A minibinder against the phosphocarrier protein HPr

The starting design is a 93-residue minibinder that lays its second strand alongside a strand of its target, the phosphocarrier protein HPr from Burkholderiaceae, while its third helix covers one face of the joined sheet. All structures and outcomes described here are computed predictions, not measurements.

Target sequence: MATVVYFEVGAVWSQSGAYAARDALVETARRFDSDILLIANGRRGNAKDGMAISSLQVRRGTSAQVLASGPDEEAALRALLPLLQEG

Starting design: SNKFIIVSLKLGGWIIIRIFSKKELRELYGLKAEVTQEEAQEVFEETYKAYRKEYEKNRKKIEENVEAFLKFANKLQKEFKRRLRKFIKRKSQ

Structure prediction before any mutation:
């Protein structure tokens, strides 16, 4: 069982707040047991790994997907999507 | 502009969700892109019906292989966006 969500990245990811947004995303993702993968710009990154997320180079309006698989995948997505779409 | 349209589809052990903000809809389709949650969901489901035979032919591969699933889901999403654009244009006339 897994869930994929298609969305556009929020404006905070193109501003001075992007470092804080990345850190909040990673901190939040680490609270869940599910595997969580952020997909953007032809690359994939483990949402629990800040370096991997930075390597995706997401910006405002980037078409992205998040894939969650695990016992708490719904709760994880509910917590993470607002952070990804912030701004 | 802070409200979202959310559509979803369940395919075997997978769930596919697409989220649009009102801002995104205006940027993609211009003007007064007014679509209800129910209308968007119907367009998404009708789009899947057009791909049902392909899904069933490749069901095992799609359900067991993440890459095959993502390829199918990406194709579905591309066609869904195309159909949603046409729906909104007709509604705006």
């Amino acid at each position: 069982m897994a869930t994929v969500v298609y969305f556009e990245v929020g404006a905070v990811w193109s501003q001075s707040g992007a470092y804080a947004a990345r850190d909040a995303l990673v901190e939040t993702a680490r609270r869940f047991d599910s595997d969580i993968l952020l997909i953007a710009n032809g690359r994939r990154g483990n949402a629990k790994d800040g370096m991997a997320i930075s390597s995706l180079q997401v910006r405002r309006g980037t078409s992205a997907q998040v894939l969650a698989s695990g016992p708490d995948e719904e709760a994880a997505l509910r917590a993470l999507l607002p952070l990804l779409q912030e701004g | 502009s802070n409200k979202f349209i959310i559509v979803s589809l369940k395919l075997g052990g997978w769930i596919i969700i697409r989220i649009f903000s009102k801002k995104e809809l205006r940027e993609l389709y211009g003007l007064k892109a007014e679509v209800t949650q129910e209308e968007a969901q119907e367009v998404f489901e009708e789009t899947y019906k057009a791909y049902r035979k392909e899904y069933e032919k490749n069901r095992k591969k799609i359900e067991e292989n993440v890459e095959a699933f993502l390829k199918f889901a990406n194709k579905l999403q591309k066609e869904f966006k195309r159909r949603l654009r046409k729906f909104i244009k007709r509604k705006s006339q």

Binder residues 13, 15, 17 and 19 make backbone hydrogen bonds along the target's Ala2, Val4 and Tyr6. The helix meets the target's Val4, Tyr6, Ile39 and Arg44.

The first mutant has threonine in place of the binder's Ile15, which rests against target Thr3. It ranks better and becomes the best design so far. Thr15 keeps the same contacts; its branched shape still suits a strand, and its hydroxyl may better match the polar Thr3.

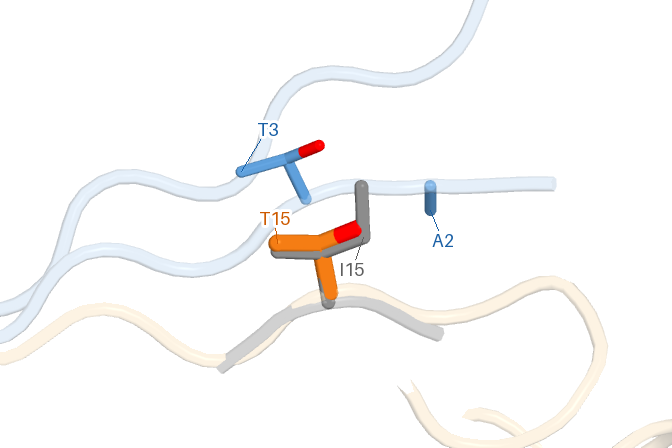
Threonine in place of Ile15 near target Ala2 and Thr3, with the old side chain gray, the new one orange and target residues blue. In every panel, a dashed line is a polar contact in that particular model; the discussion ignores those that don't recur across predictions.

Methionine in place of Gly13, whose backbone bonds to target Ala2, is paired with leucine in place of Thr15, beside target Thr3. The mutant ranks far worse. Both positions keep their contacts, but the binder shifts and its Asn74 loses a backbone hydrogen bond to target Tyr6. Added bulk at either position could be responsible.

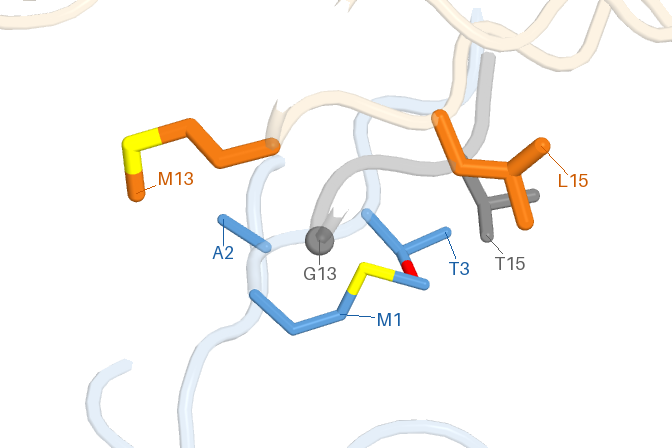
Leucine in place of Thr15 and methionine in place of Gly13, near target Met1, Ala2 and Thr3.

Phenylalanine goes in place of Ile17, which lies against target Thr3 and Val5. This ranks worse. The ring touches the same residues, so contacts do not explain the drop, though its rigid shape may fit less well.

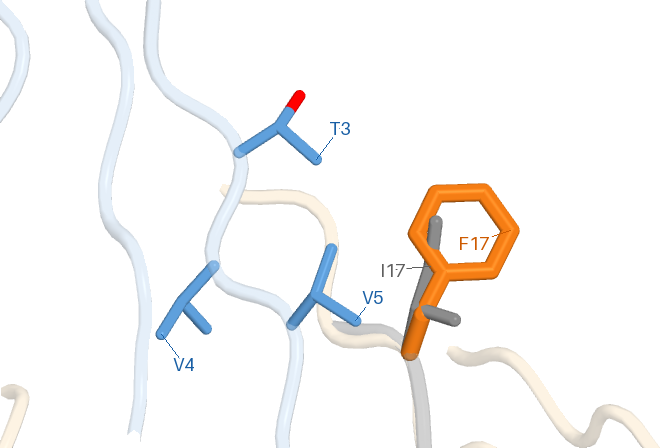
Phenylalanine in place of Ile17, near target Thr3, Val4 and Val5.

Next come lysine in place of Glu27, which has no lasting target contact, and proline in place of Val66, which grazes target Leu67. The pair ranks better, and both are carried forward. Lys27 forms a salt bridge with target Glu8, while Pro66 makes no consistent contact and the binder's Phe4 loosens from target Gln85. The new charge pair is the likelier cause, though it is not tested alone.

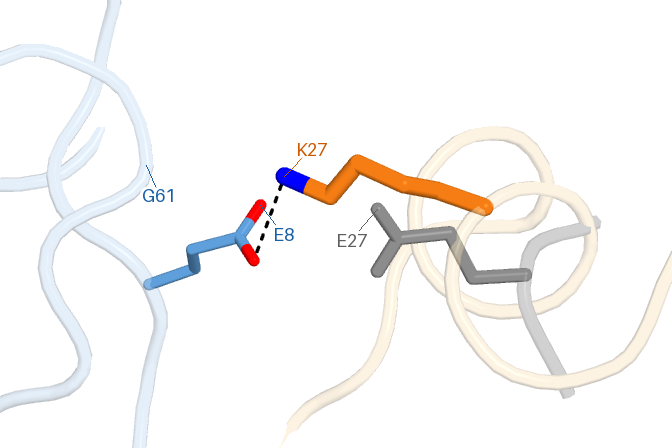
Lysine in place of Glu27, near target Glu8 and Gly61.

Leucine in place of Phe4, now only brushing target Gln85, accompanies tyrosine in place of Ile17, against target Thr3 and Val5. The result ranks worse. Leu4 loses touch with the target and Tyr17 keeps the old contacts. As with phenylalanine, a ring at 17 may fit poorly.

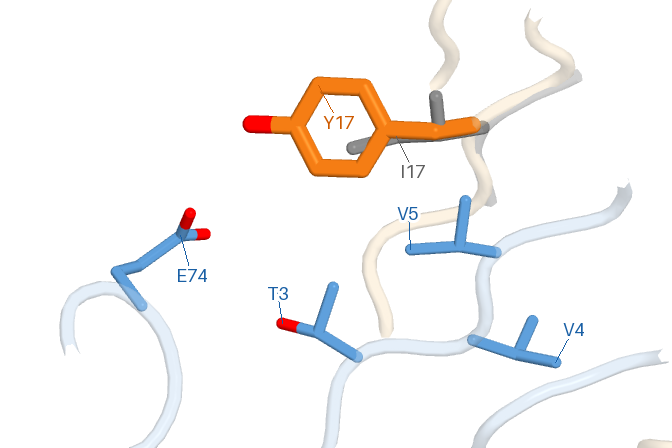
Tyrosine in place of Ile17, near target Thr3, Val5 and Glu74.

With arginine in place of Ile17, the neighbor of target Thr3 and Val5, the design ranks about the same, and isoleucine stays. Arg17 gives up Thr3 but keeps Val5 and forms a salt bridge with target Glu74, perhaps an even trade.

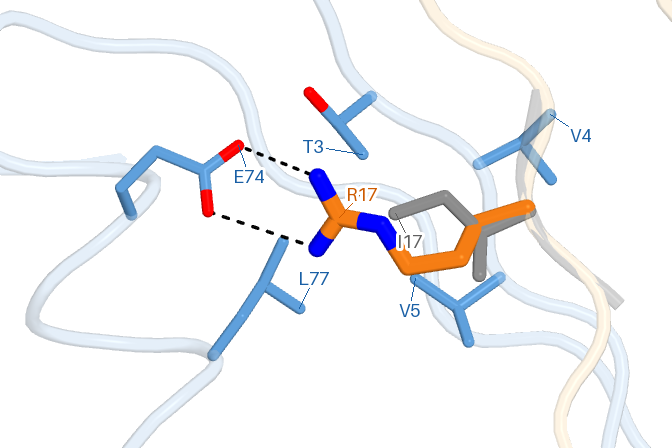
Arginine in place of Ile17, near target Thr3, Val5 and Glu74.

Arginine goes in place of both Lys27 and Glu67, which form salt bridges with target Glu8 and Arg44 respectively. The ranking hardly moves, and neither is kept. Arg27 preserves its bridge, whereas Arg67 brings a positive charge near Arg44. The contacts leave unexplained why that repulsion shows no cost.

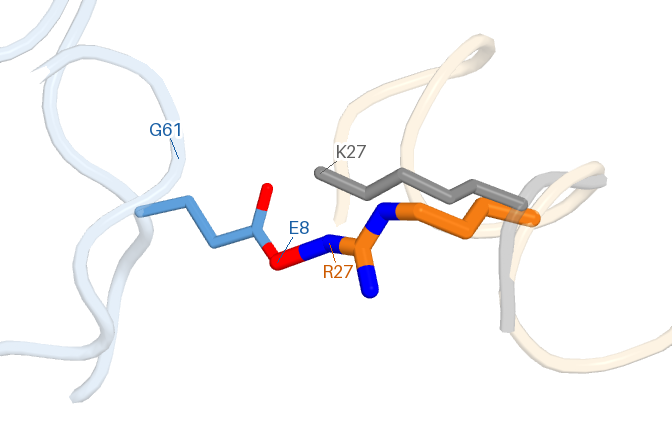
Arginine in place of Lys27, near target Glu8 and Gly61.

Another mutant has phenylalanine in place of Ile16, which nestles against target Val4 and Tyr6. It ranks worse. Phe16 reaches the same partners, so any explanation is tentative, but the compact isoleucine may suit the space better.

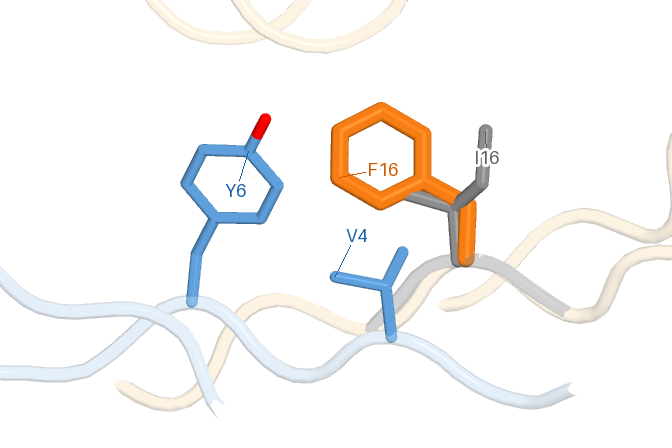
Phenylalanine in place of Ile16, near target Val4 and Tyr6.

Leucine in place of Phe4, at the edge of target Gln85, is now tried alone. It ranks about the same and is not kept. Losing that faint contact seems harmless, which points to Tyr17 as the cause of the earlier pair's decline.

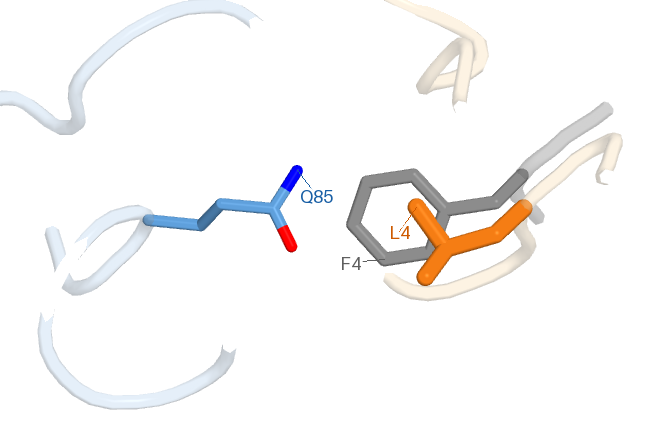
Leucine in place of Phe4, near target Gln85.

Isoleucine in place of Thr15, beside target Thr3, comes with valine in place of Leu70, which leans on target Ile39. Together they rank far worse. Ile15 adds a contact with target Met1, but Val70 leaves Ile39 and only skims target Tyr6, and the binder's Glu67 loses its salt bridge. Isoleucine already ranked below threonine at 15, and the shorter valine probably adds to the loss by loosening the helix.

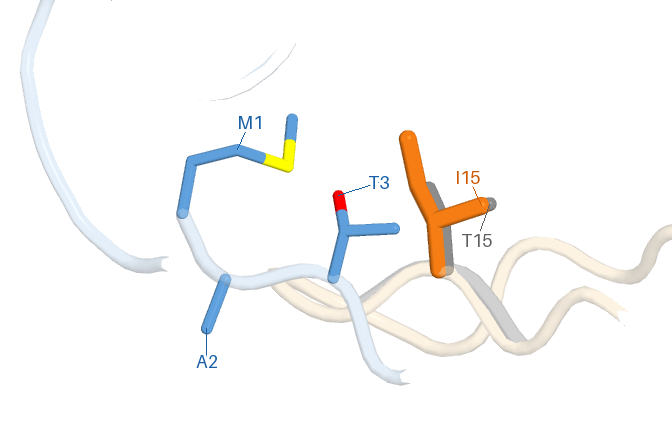
Isoleucine in place of Thr15, near target Met1, Ala2 and Thr3.

Serine in place of Thr15, against target Thr3, is combined with isoleucine in place of Ala73, which touches target Tyr6 and hydrogen-bonds to it through the backbone. The mutant ranks level with the best design so far and is set aside. Ser15 keeps its contacts, while Ile73 touches Tyr6 without the bond. Binder residues 13, 16 and 17 lose some contact, possibly offset by Trp14 reaching target Val4.

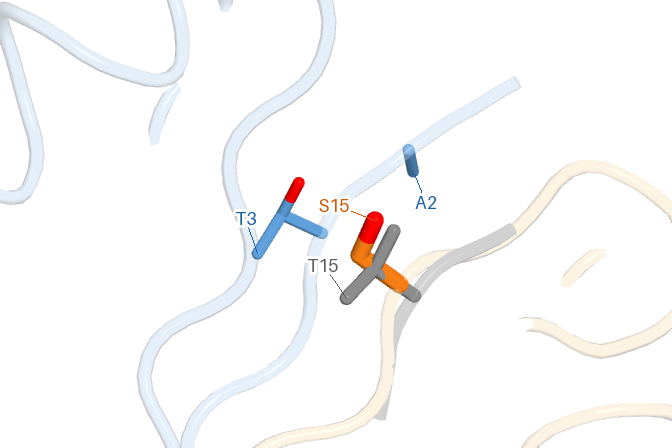
Serine in place of Thr15, near target Ala2 and Thr3.

Alanine goes in place of Glu24, which sits against the like-charged target Glu8. The ranking is essentially unchanged, so Glu24 stays. Ala24 scarcely reaches Glu8, whose salt bridge moves from the binder's Lys27 to its Arg18. Removing the repulsion may simply rearrange the charge pairs.

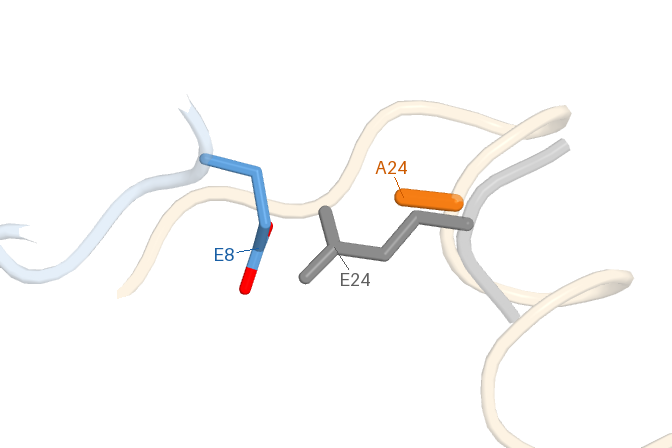
Alanine in place of Glu24, near target Glu8.

Asparagine in place of Trp14, which covers target Ala2, is joined by valine in place of Pro66, which lacks a regular partner. This mutant ranks better, and both substitutions are kept. Asn14 hydrogen-bonds to the backbone of Ala2 as the binder's Gly13 lets go of it, and Val66 again grazes target Leu67. The gain could come from the new bond, from removing a helix-disrupting proline, or both.

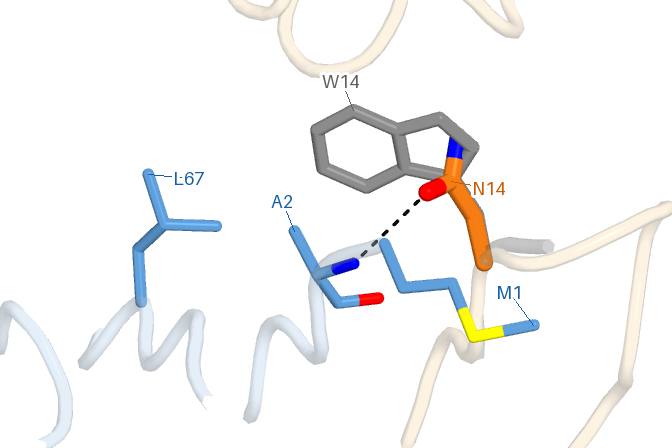
Asparagine in place of Trp14, near target Met1, Ala2 and Leu67.

Phenylalanine in place of Asn14 and lysine in place of Arg18 change residues that hydrogen-bond to the target backbone, at Ala2 and Tyr6 respectively. The pair ranks worse. Phe14 lies against target Met1 and Ala2, and Lys18 still touches Tyr6, but both bonds are gone. Their loss may outweigh the return of Gly13's backbone bond; the binder's Leu70 also slips off target Val4.

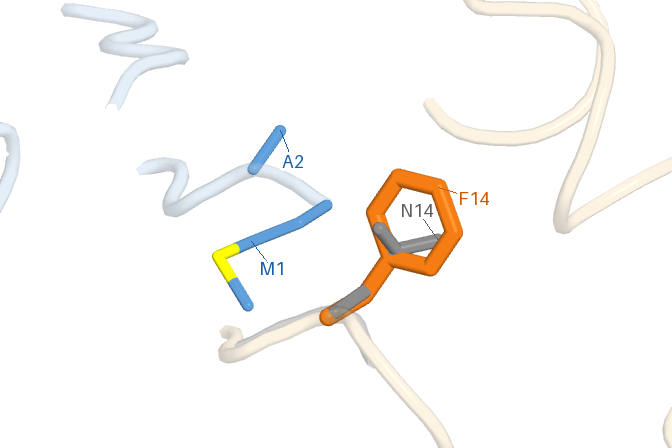
Phenylalanine in place of Asn14, near target Met1 and Ala2.

Tyrosine in place of Phe4, lightly touching target Gln85, comes with methionine in place of Arg18, which lies along and bonds to target Tyr6. This ranks about the same and is not adopted. Tyr4 meets Gln85 more fully, and Met18 touches Tyr6 without the bond. Either that bond matters little or the tyrosine compensates.

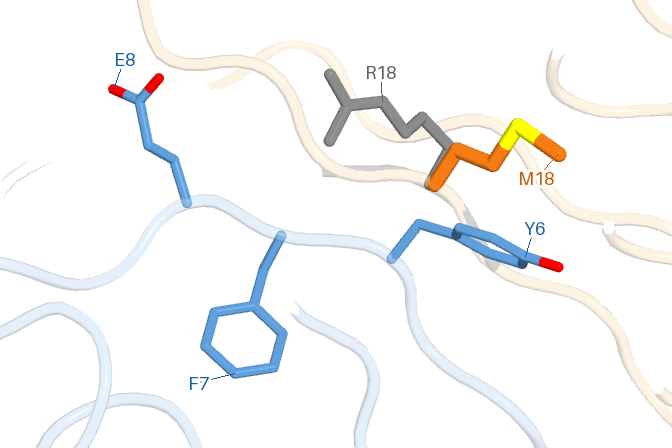
Methionine in place of Arg18, near target Tyr6, Phe7 and Glu8.

Threonine goes in place of Glu67, the salt-bridge partner of target Arg44, and glutamate in place of Phe69, which rests on target Val4. The mutant ranks far worse, and the binder can no longer be placed reliably on the target. Since an earlier mutant tolerated losing that bridge, putting a charge at the hydrophobic position 69 is the likelier cause, though it is not isolated.

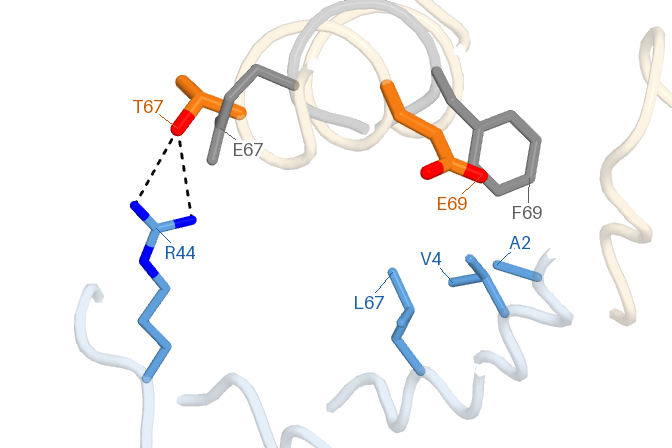
Glutamate in place of Phe69 and threonine in place of Glu67, with target Val4 and Arg44.

The best design overall differs from the start by Asn14, Thr15 and Lys27. It ranks far better than the start, and its interface is predicted with confidence.

Final design: SNKFIIVSLKLGGNTIIRIFSKKELRKLYGLKAEVTQEEAQEVFEETYKAYRKEYEKNRKKIEENVEAFLKFANKLQKEFKRRLRKFIKRKSQ

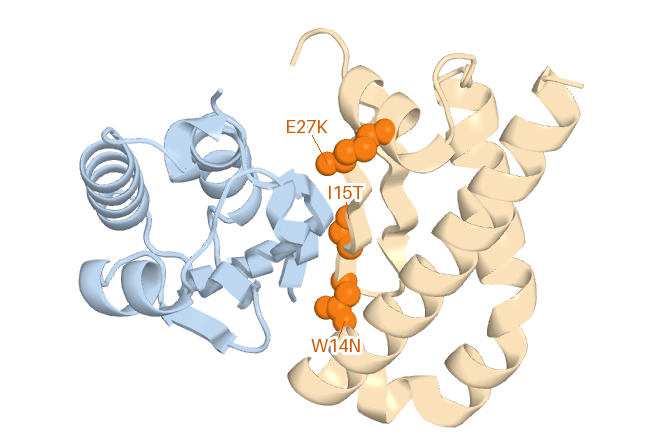
The final complex, with the target pale blue, the binder pale orange and side chains that differ from the start as orange spheres.

The predictions favor a binder strand that pairs with the target from Ala2 to Tyr6. Along that strand they prefer a small polar residue such as threonine at 15, and isoleucine over aromatic rings at 16 and 17, with arginine tolerated at 17. Asparagine at 14, bonding to the target backbone, and a positive charge at 27, facing target Glu8, also appear favorable, although each gain came with a second substitution.

On the binder's helix, the predictions favor keeping large hydrophobic residues at 69 and 70, against target Val4 and Ile39. Binder positions 4 and 24 are more forgiving. Judging from paired substitutions, the things to avoid are added bulk at 13 and 15, a shorter side chain at 70 and a charge at 69.